Mutating an antibody Fv against an ArsC family transcriptional regulator

The target, an ArsC family transcriptional regulator from Cyanobacteriota: MSDRLRVWSYNRCSTCRRALAWLQDRGQDHDLFDITSAPPLAADLAHAMDQLGRKALFNTSGQSYRALGAAAVKAMSDAEALEALSSDGKLIKRPFVICPDGTVLVGFKPEVWSETLSG

The starting Fv, its heavy and light chains each numbered sequentially: VH: QVQLVQSGAEVKKPGSSVKVSCKASGGTSTYYIVHWVRQAPGQGLEWIGLIFPELGIINYNQKFKGRATITADKSTSTAYMELSSLRSEDTAVYYCARKLYDTSIPSEYWGQGTLVTVSS VL: QIQLTQSPSSLSASVGDRVTITCSASSSVEYVYWYQQKPGKAPKAWIYYADSLYSGVPSRFSGSGSGTDYTLTISSLQPEDFATYYCQQNDKLSVTFGGGTKVEIK

A model of the two together, with the target as the first chain:
């Protein structure tokens, strides 16, 4: 288990850029991963699924999601969703963050991040 | 199908510790999370903490901080919860619950419960 | 910590009645889970992701809601539905249960 904040982002995502700038302004140490080339592992996604449920993990505005369709995603089992998300990082809502204590943050919400990351 | 079998009932004195086990049989799963929950006589359900063995993630309800220790042994498919500095208000049935995330059928299983009685 | 308030705390109803149980969260959550517990038994997982039934749960049960307000409905109460029902949320590793709703048959 990492001692550091782990952040999965995508360079061309404006929300991700805002989140990374926010972390930098606070001097928050973190490991940065490209969500498309080095997506979260299936174990990380199962952990996130337990906290937030399946729906919150999907990037509904992306091409990969649109190719599947909302009905198909709703019909997935957890195992099917894990396979889909871990196999295609474009399906994962970003930024995707795992804190050292195991707390998962998905998407950038400054007030939530401030409360969660305040020490 | 998964079955969770917990260790037997215990009678403890105040100030002592108890360690409850929860062994899973009947399935193979890598991505599972074990929650520990207790229920005092006539009361509702109270969360103690969780362990995700694959990632080594452990988290506790703040109420039990410093008294509860949750561990797991993946090789025996067994989770443990130890509660120290016992008080009479710790008298409860202690449950383990296992949520499985790598199965095609929605899967959550509960152990039979372990009664822990704390009395002098 | 998110508090879950269930209402009512208990109810009595007749076989065939429609029963509705509510679960209100102190702040928005992604989902609630529902559990059924009979006296002397472990809880059973009943509804996941607010509205999805676990395998073996009768179709007379349904769940709905989002944000802060969730419900469990039994469309036609049966004798075997006599139990206590709990809602649960687990946002951000801060798991909480509602206080429970005891359903008694007249």
């Amino acid at each position: 288990m990492s001692d550091r904040l782990r952040v999965w982002s995508y360079n061309r995502c404006s929300t991700c850029r805002r989140a990374l700038a926010w972390l930098q302004d606070r001097g928050q140490d973190h490991d940065l991963f490209d969500i498309t080339s080095a997506p979260p592992l299936a174990a990380d996604l199962a952990h996130a699924m337990d906290q937030l449920g399946r729906k919150a993990l999907f990037n509904t505005s992306g091409q990969s999601y649109r190719a599947l369709g909302a009905a198909a995603v709703k019909a997935m089992s957890d195992a099917e969703a894990l396979e889909a998300l871990s196999s295609d990082g474009k399906l994962i809502k970003r930024p995707f963050v795992i804190c050292p204590d195991g707390t998962v943050l998905v998407g950038f919400k400054p007030e939530v991040w401030s409360e969660t990351l305040s020490g | 199908q998964v079955q969770l079998v917990q260790s037997g009932a215990e009678v403890k004195k105040p100030g002592s510790s108890v360690k409850v086990s929860c062994k899973a049989s009947g399935g193979t799963s890598t991505y599972y999370i074990v929650h520990w929950v207790r229920q005092a006589p006539g009361q509702g359900l109270e969360w103690i903490g969780l362990i995700f063995p694959e990632l080594g993630i452990i988290n506790y309800n703040q109420k039990f901080k410093g008294r509860a220790t949750i561990t797991a042994d993946k090789s025996t498919s067994t989770a443990y919860m130890e509660l120290s500095s016992l008080r009479s208000e710790d008298t409860a049935v202690y449950y383990c619950a296992r949520k499985l995330y790598d199965t095609s059928i929605p899967s959550e299983y509960w152990g039979q419960g372990t009664l822990v009685t704390v009395s002098s | 910590q998110i508090q879950l308030t269930q209402s009512p705390s208990s109810l009595s109803a007749s076989v065939g009645d429609r029963v509705t149980i509510t679960c209100s969260a102190s702040s928005s959550v992604e989902y609630v889970y529902w559990y059924q517990q009979k006296p002397g038994k472990a809880p059973k997982a009943w509804i996941y992701y607010a509205d999805s039934l676990y395998s073996g749960v009768p179709s007379r049960f349904s769940g709905s809601g989002s944000g802060t307000d969730y419900t469990l409905t039994i469309s036609s109460l049966q004798p075997e539905d006599f139990a206590t029902y709990y809602c649960q949320q687990n946002d951000k590793l801060s798991v909480t249960f509602g206080g429970g709703t005891k359903v008694e048959i007249k």

All structures and binding outcomes here are computed predictions, not measurements.

Trial 1. Problem: Are heavy F52→W and light L93→H together likely to harm binding? Solution: Yes, likely very harmful. In the starting design, heavy F52 in CDR-H2 lies against target A43 and H47, and light L93 in CDR-L3 against target Q51 and G102. The variant has no reliable modelled placement. The larger ring may crowd the target helix, or histidine may replace leucine poorly, but the effects cannot be separated.

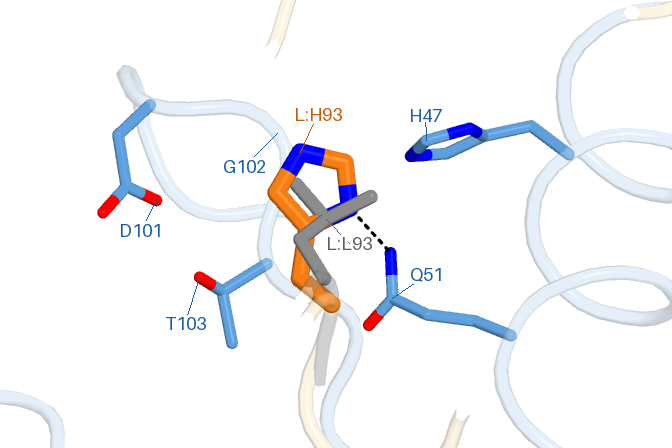
Light L93→H near target Q51 and G102, with the old side chain gray, the new one orange and target residues blue. These views use one predicted model apiece and draw its polar contacts as dashes; the discussion ignores those that don't recur across predictions.

Trial 2. Problem: Does light K92→R tend to improve or spoil predicted binding? Solution: It tends to improve it, and the variant becomes the working design. Lysine at this CDR-L3 position touches target T103, on a strand. Arginine keeps that contact and the positive charge while also reaching target V112, on a helix, so its longer reach probably helps.

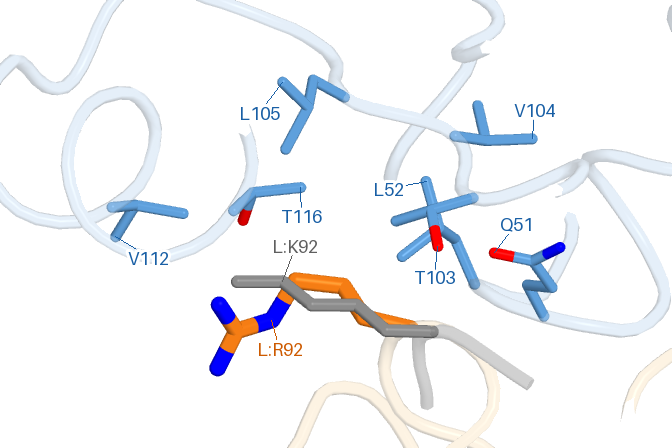
Light K92→R with target T103, L105 and V112.

Trial 3. Problem: Is heavy T103→W predicted to be better, worse or a tie? Solution: Far worse. This CDR-H3 threonine only grazes target S77 and A79, and with tryptophan the Fv cannot be placed with confidence. A position with so little contact may still lack room for a large ring.

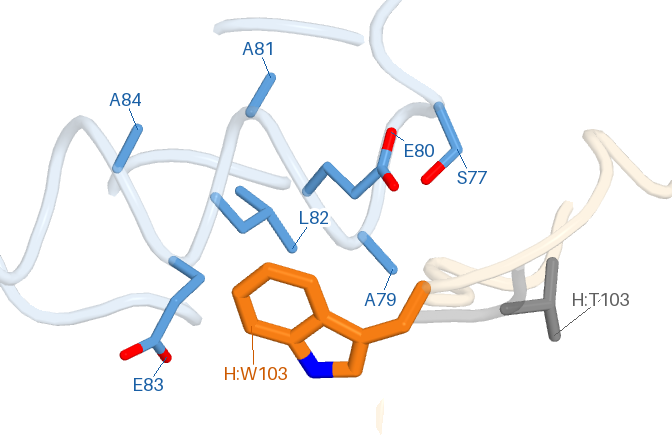
Heavy T103→W with target S77 and A79.

Trial 4. Problem: Are heavy L55→E and heavy T103→V likely to harm binding? Solution: Yes, likely severely. Heavy L55 in CDR-H2 rests on target A43 and D44, while heavy T103 is peripheral. No dependable complex emerges for the pair. Glutamate beside target D44 could cause charge repulsion, although the valine may also contribute.

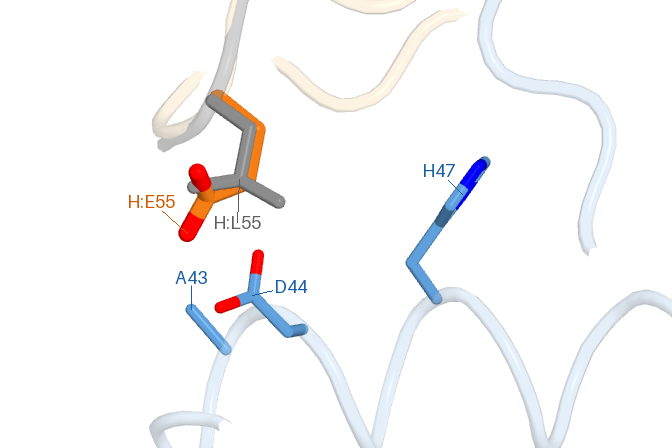
Heavy L55→E with target A43, D44 and H47.

Trial 5. Problem: Would you expect heavy Y101→L with heavy D102→Y to improve or spoil binding? Solution: The pair is predicted to spoil it badly. In CDR-H3, heavy Y101 nestles against target A46, M49, D50 and D78 and hydrogen-bonds to D50, whereas heavy D102 only skims target A79. The variant's placement is uncertain. Leucine lacks both the ring and the hydroxyl, a plausible cost, but it is not tested alone.

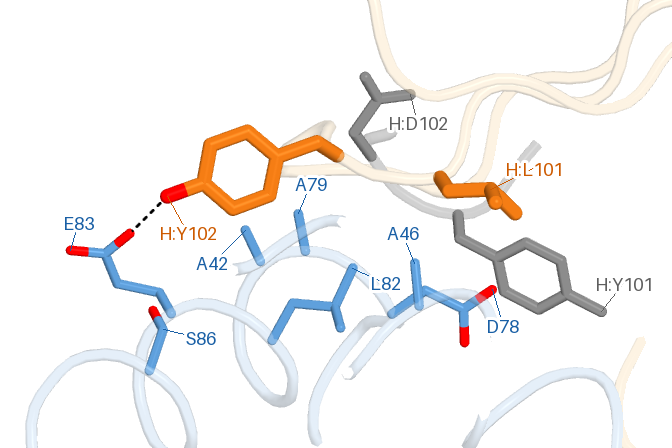
Heavy Y101→L and D102→Y with target A46, D78 and A79.

Trial 6. Problem: Which prediction fits light Y49→T: better, worse or tie? Solution: Much worse. This CDR-L2 tyrosine contacts target G53, R54 and D78, with a hydrogen bond to D78. The threonine variant finds no convincing position on the target. It retains a hydroxyl, but is probably too short to span the same gap.

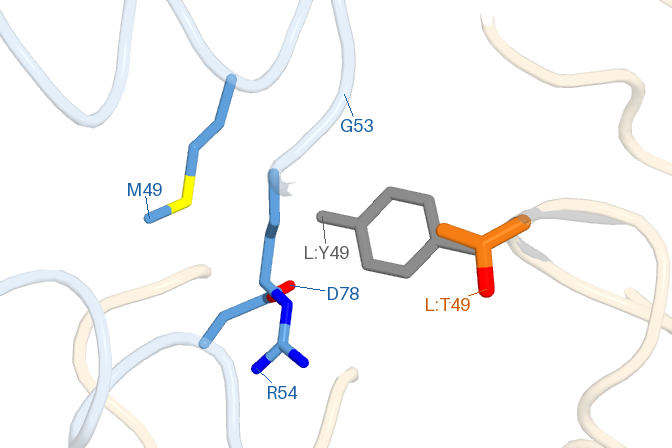
Light Y49→T with target G53, R54 and D78.

Trial 7. Problem: Is combining heavy E54→Y with light N90→F likely to harm binding? Solution: Yes, likely by a wide margin. Heavy E54 in CDR-H2 hardly meets target A43, but light N90 in CDR-L3 hydrogen-bonds to the backbone of target D50. The new contacts cannot be modelled reliably. Phenylalanine's side chain cannot make that bond, and either added ring might crowd the interface.

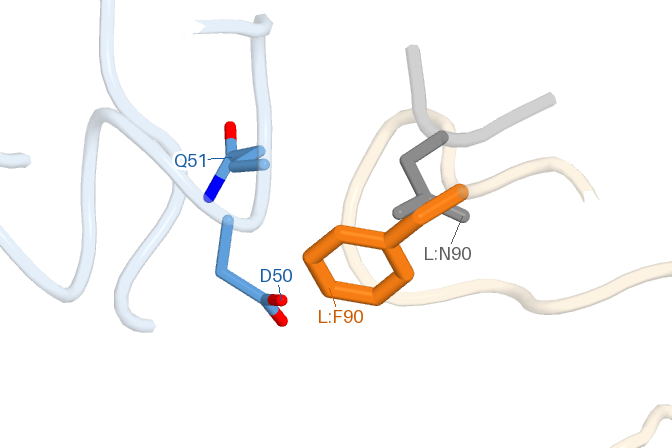
Light N90→F with target D50 and Q51.

Trial 8. Problem: Do heavy K99→R and heavy T103→S tend to improve or spoil modelled binding? Solution: They tend to improve it, and both enter the working design. In CDR-H3, arginine preserves lysine's salt bridge to target D50, and heavy S103 forms a backbone-to-backbone hydrogen bond with target A79, which threonine only brushes. Elsewhere, salt bridges appear from light E30 to target K109 and from light R92 to target E115. This trial alone cannot assign the credit.

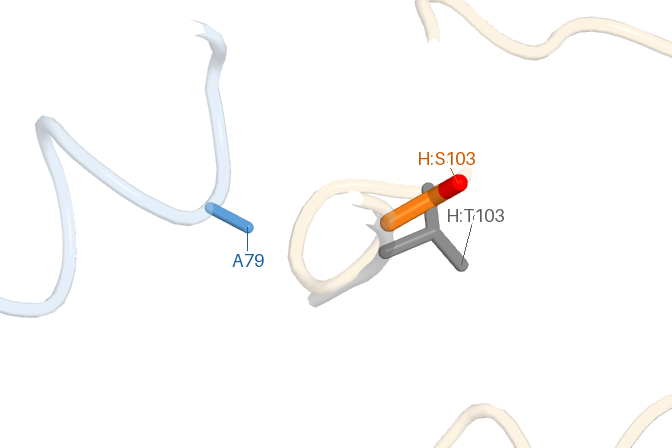
Heavy T103→S with target A79.

Trial 9. Problem: How would you tag heavy R99→N: better, worse or tie? Solution: Far worse, by prediction. Arginine pairs with target D50, and the asparagine variant has no trustworthy placement. Being shorter and neutral, asparagine cannot supply the salt bridge, which suggests that this aspartate needs a positive partner.

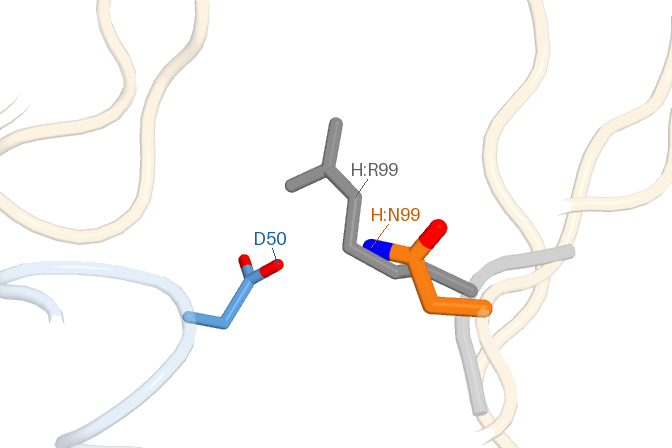
Heavy R99→N with target D50.

Trial 10. Problem: Is heavy S103→T likely to harm binding? Solution: No, likely neutral, so the working design keeps serine. Restoring threonine trades the backbone hydrogen bond to target A79 for faint contact with target S77 and A79, while light R92 picks up target V112. The tie suggests that heavy K99→R supplies most of the gain in trial 8.

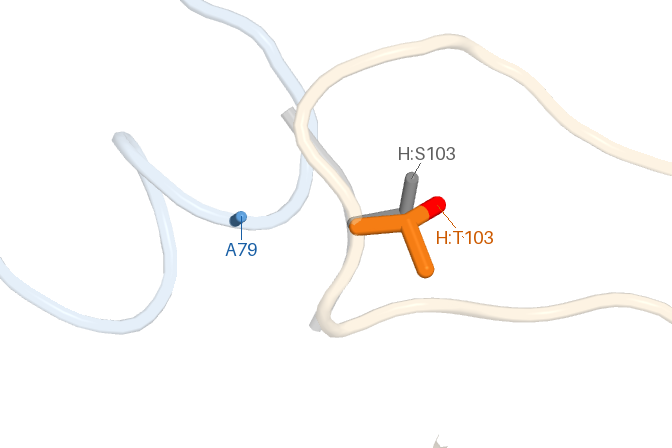
Heavy S103→T with target A79.

Trial 11. Problem: Can you say whether heavy D102→G tends to improve or spoil binding? Solution: It is predicted to spoil it greatly. Aspartate and glycine both scarcely touch target A79, so direct contact does not explain this. However, heavy F52 loses its packing against target A43, and heavy Y101 and light Y49 lose theirs against target D78. Glycine may loosen CDR-H3 and unsettle its neighbours.

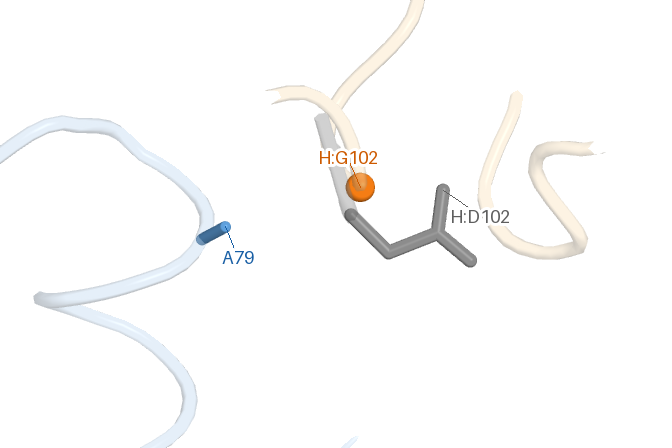
Heavy D102→G with target A79.

Trial 12. Problem: Is heavy Y31→F with heavy S103→D expected to be better, worse or a tie? Solution: Much worse. Heavy Y31 in CDR-H1 covers target A42, A43, A46 and L82, and heavy S103 bonds through its backbone to target A79. The variant yields no credible complex. The lost tyrosine hydroxyl could matter, as could a new negative charge near an acidic stretch of the target.

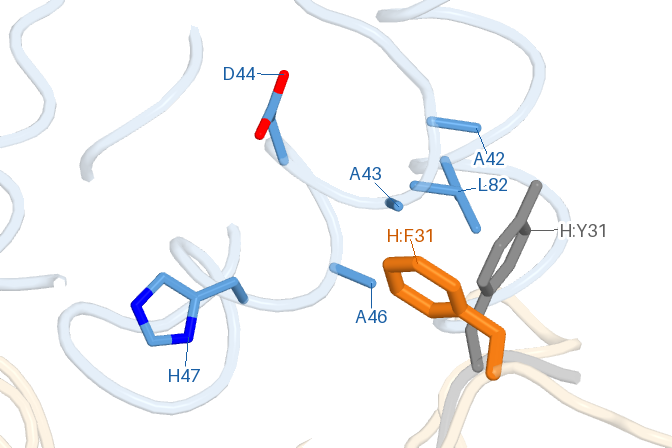
Heavy Y31→F with target A42, A43, A46 and L82.

Trial 13. Problem: Are heavy R99→L and light R92→S likely to harm binding? Solution: Yes, likely very harmful. Heavy R99 forms a salt bridge with target D50, while light R92 forms one with target E115 and leans on target T103. Neither replacement is charged, and the Fv's position becomes uncertain. Losing either bridge, or both, could account for this.

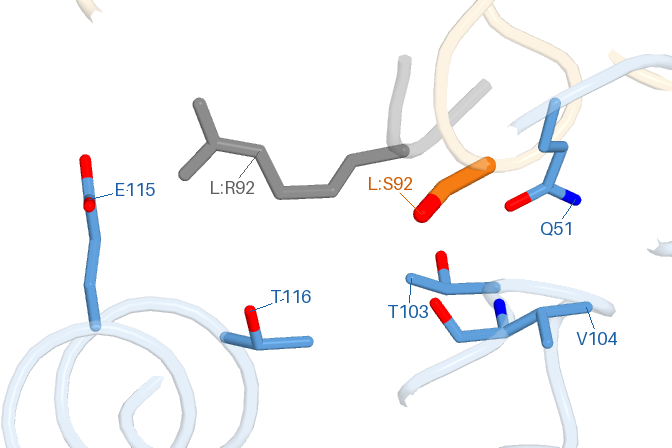
Light R92→S with target T103 and E115.

Trial 14. Problem: Would you expect heavy L100→D with light Y31→N to improve or spoil binding? Solution: The pair is predicted to improve it greatly, and both join the working design. Heavy position 100 in CDR-H3 only grazes target D78, before and after. In CDR-L1, light Y31 contacts target L52 and G53, whereas asparagine keeps only G53. Light R92 also gains contact with target V112. These small shifts do not explain so large a gain, and neither mutation is isolated.

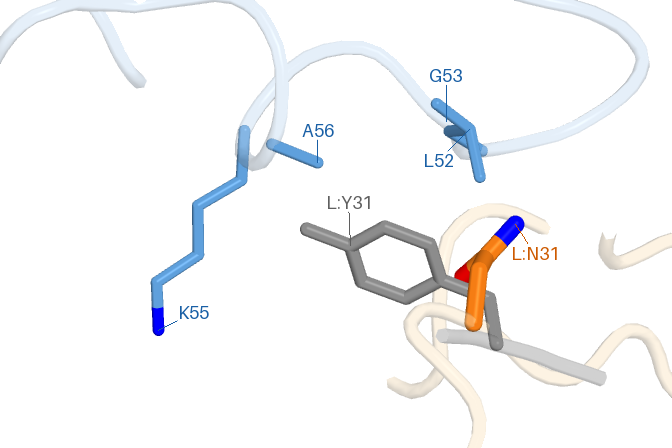
Light Y31→N with target L52 and G53.

Trial 15. Problem: Which prediction fits heavy Y31→L with heavy L55→E: better, worse or tie? Solution: Far worse. Heavy Y31 spreads over target A42, A43, A46 and L82, and heavy L55 touches target A43. The variant cannot be positioned reliably. Leucine may cover this patch less well than a ring, and glutamate may suit it poorly. Heavy L55→E also features in trial 4, but never alone.

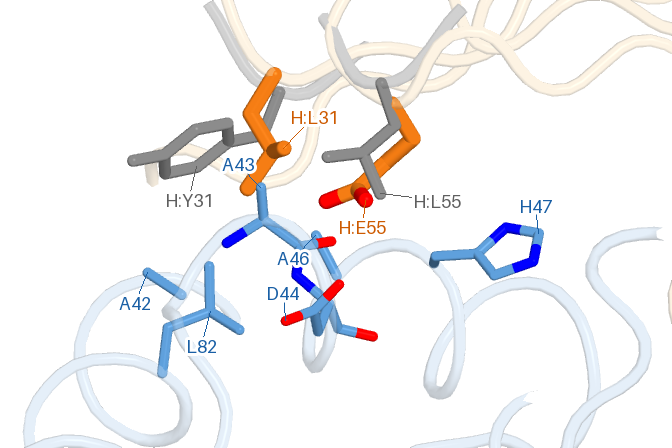
Heavy Y31→L and L55→E with target A42, A43, A46 and L82.

Trial 16. Problem: Are light D51→Q and light R92→S likely to harm binding? Solution: Yes, likely severely. Light D51 in CDR-L2 forms a salt bridge with target K74, which glutamine merely brushes. Light R92 lies along target T103, L105 and V112 and pairs with E115, while serine hardly reaches target Q51 and T103. The combined loss of charge pairing and packing probably explains the drop.

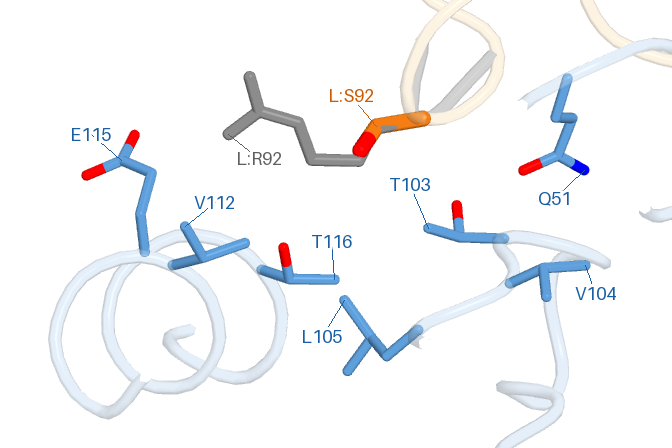
Light R92→S with target T103, L105, V112 and E115.

The best design overall is the working design from trial 14, predicted to bind far better than the start. It carries heavy K99→R, L100→D and T103→S, with light Y31→N and K92→R.

Its sequence: VH: QVQLVQSGAEVKKPGSSVKVSCKASGGTSTYYIVHWVRQAPGQGLEWIGLIFPELGIINYNQKFKGRATITADKSTSTAYMELSSLRSEDTAVYYCARRDYDSSIPSEYWGQGTLVTVSS VL: QIQLTQSPSSLSASVGDRVTITCSASSSVENVYWYQQKPGKAPKAWIYYADSLYSGVPSRFSGSGSGTDYTLTISSLQPEDFATYYCQQNDRLSVTFGGGTKVEIK

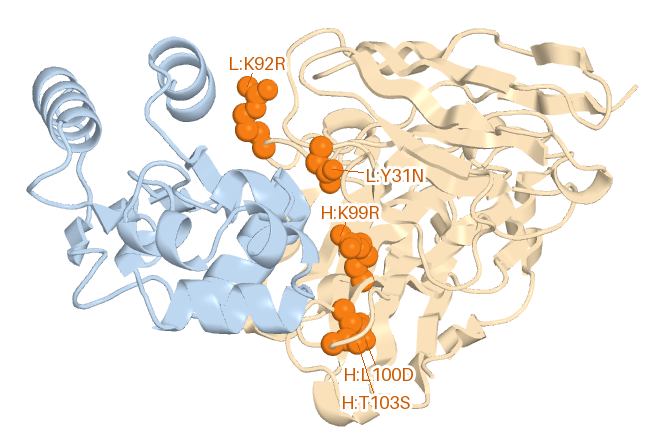
The whole final complex, with the target pale blue, the binder pale orange and side chains that differ from the start as orange spheres.

The predictions favor a binder that surrounds target D50 with a positive charge at heavy 99, preferably arginine, and hydrogen bonds from heavy H35, heavy Y101 and light N90. They favor tyrosine at light 49 to reach target D78, and arginine at light 92 to span target T103, L105 and V112 and pair with E115. Acidic light E30 and D51 complement target K109 and K74. Aromatic heavy Y31 and F52 and nonpolar heavy L55 cover the helical face around target A43, though these three are tested only in paired mutations.

The predictions also favor heavy D100 together with light N31, and accept serine or threonine at heavy 103. They argue against tryptophan at heavy 103, glycine at heavy 102, and variants that shorten the tyrosines at heavy 31, heavy 101 or light 49, or remove the positive charges facing target D50 and E115.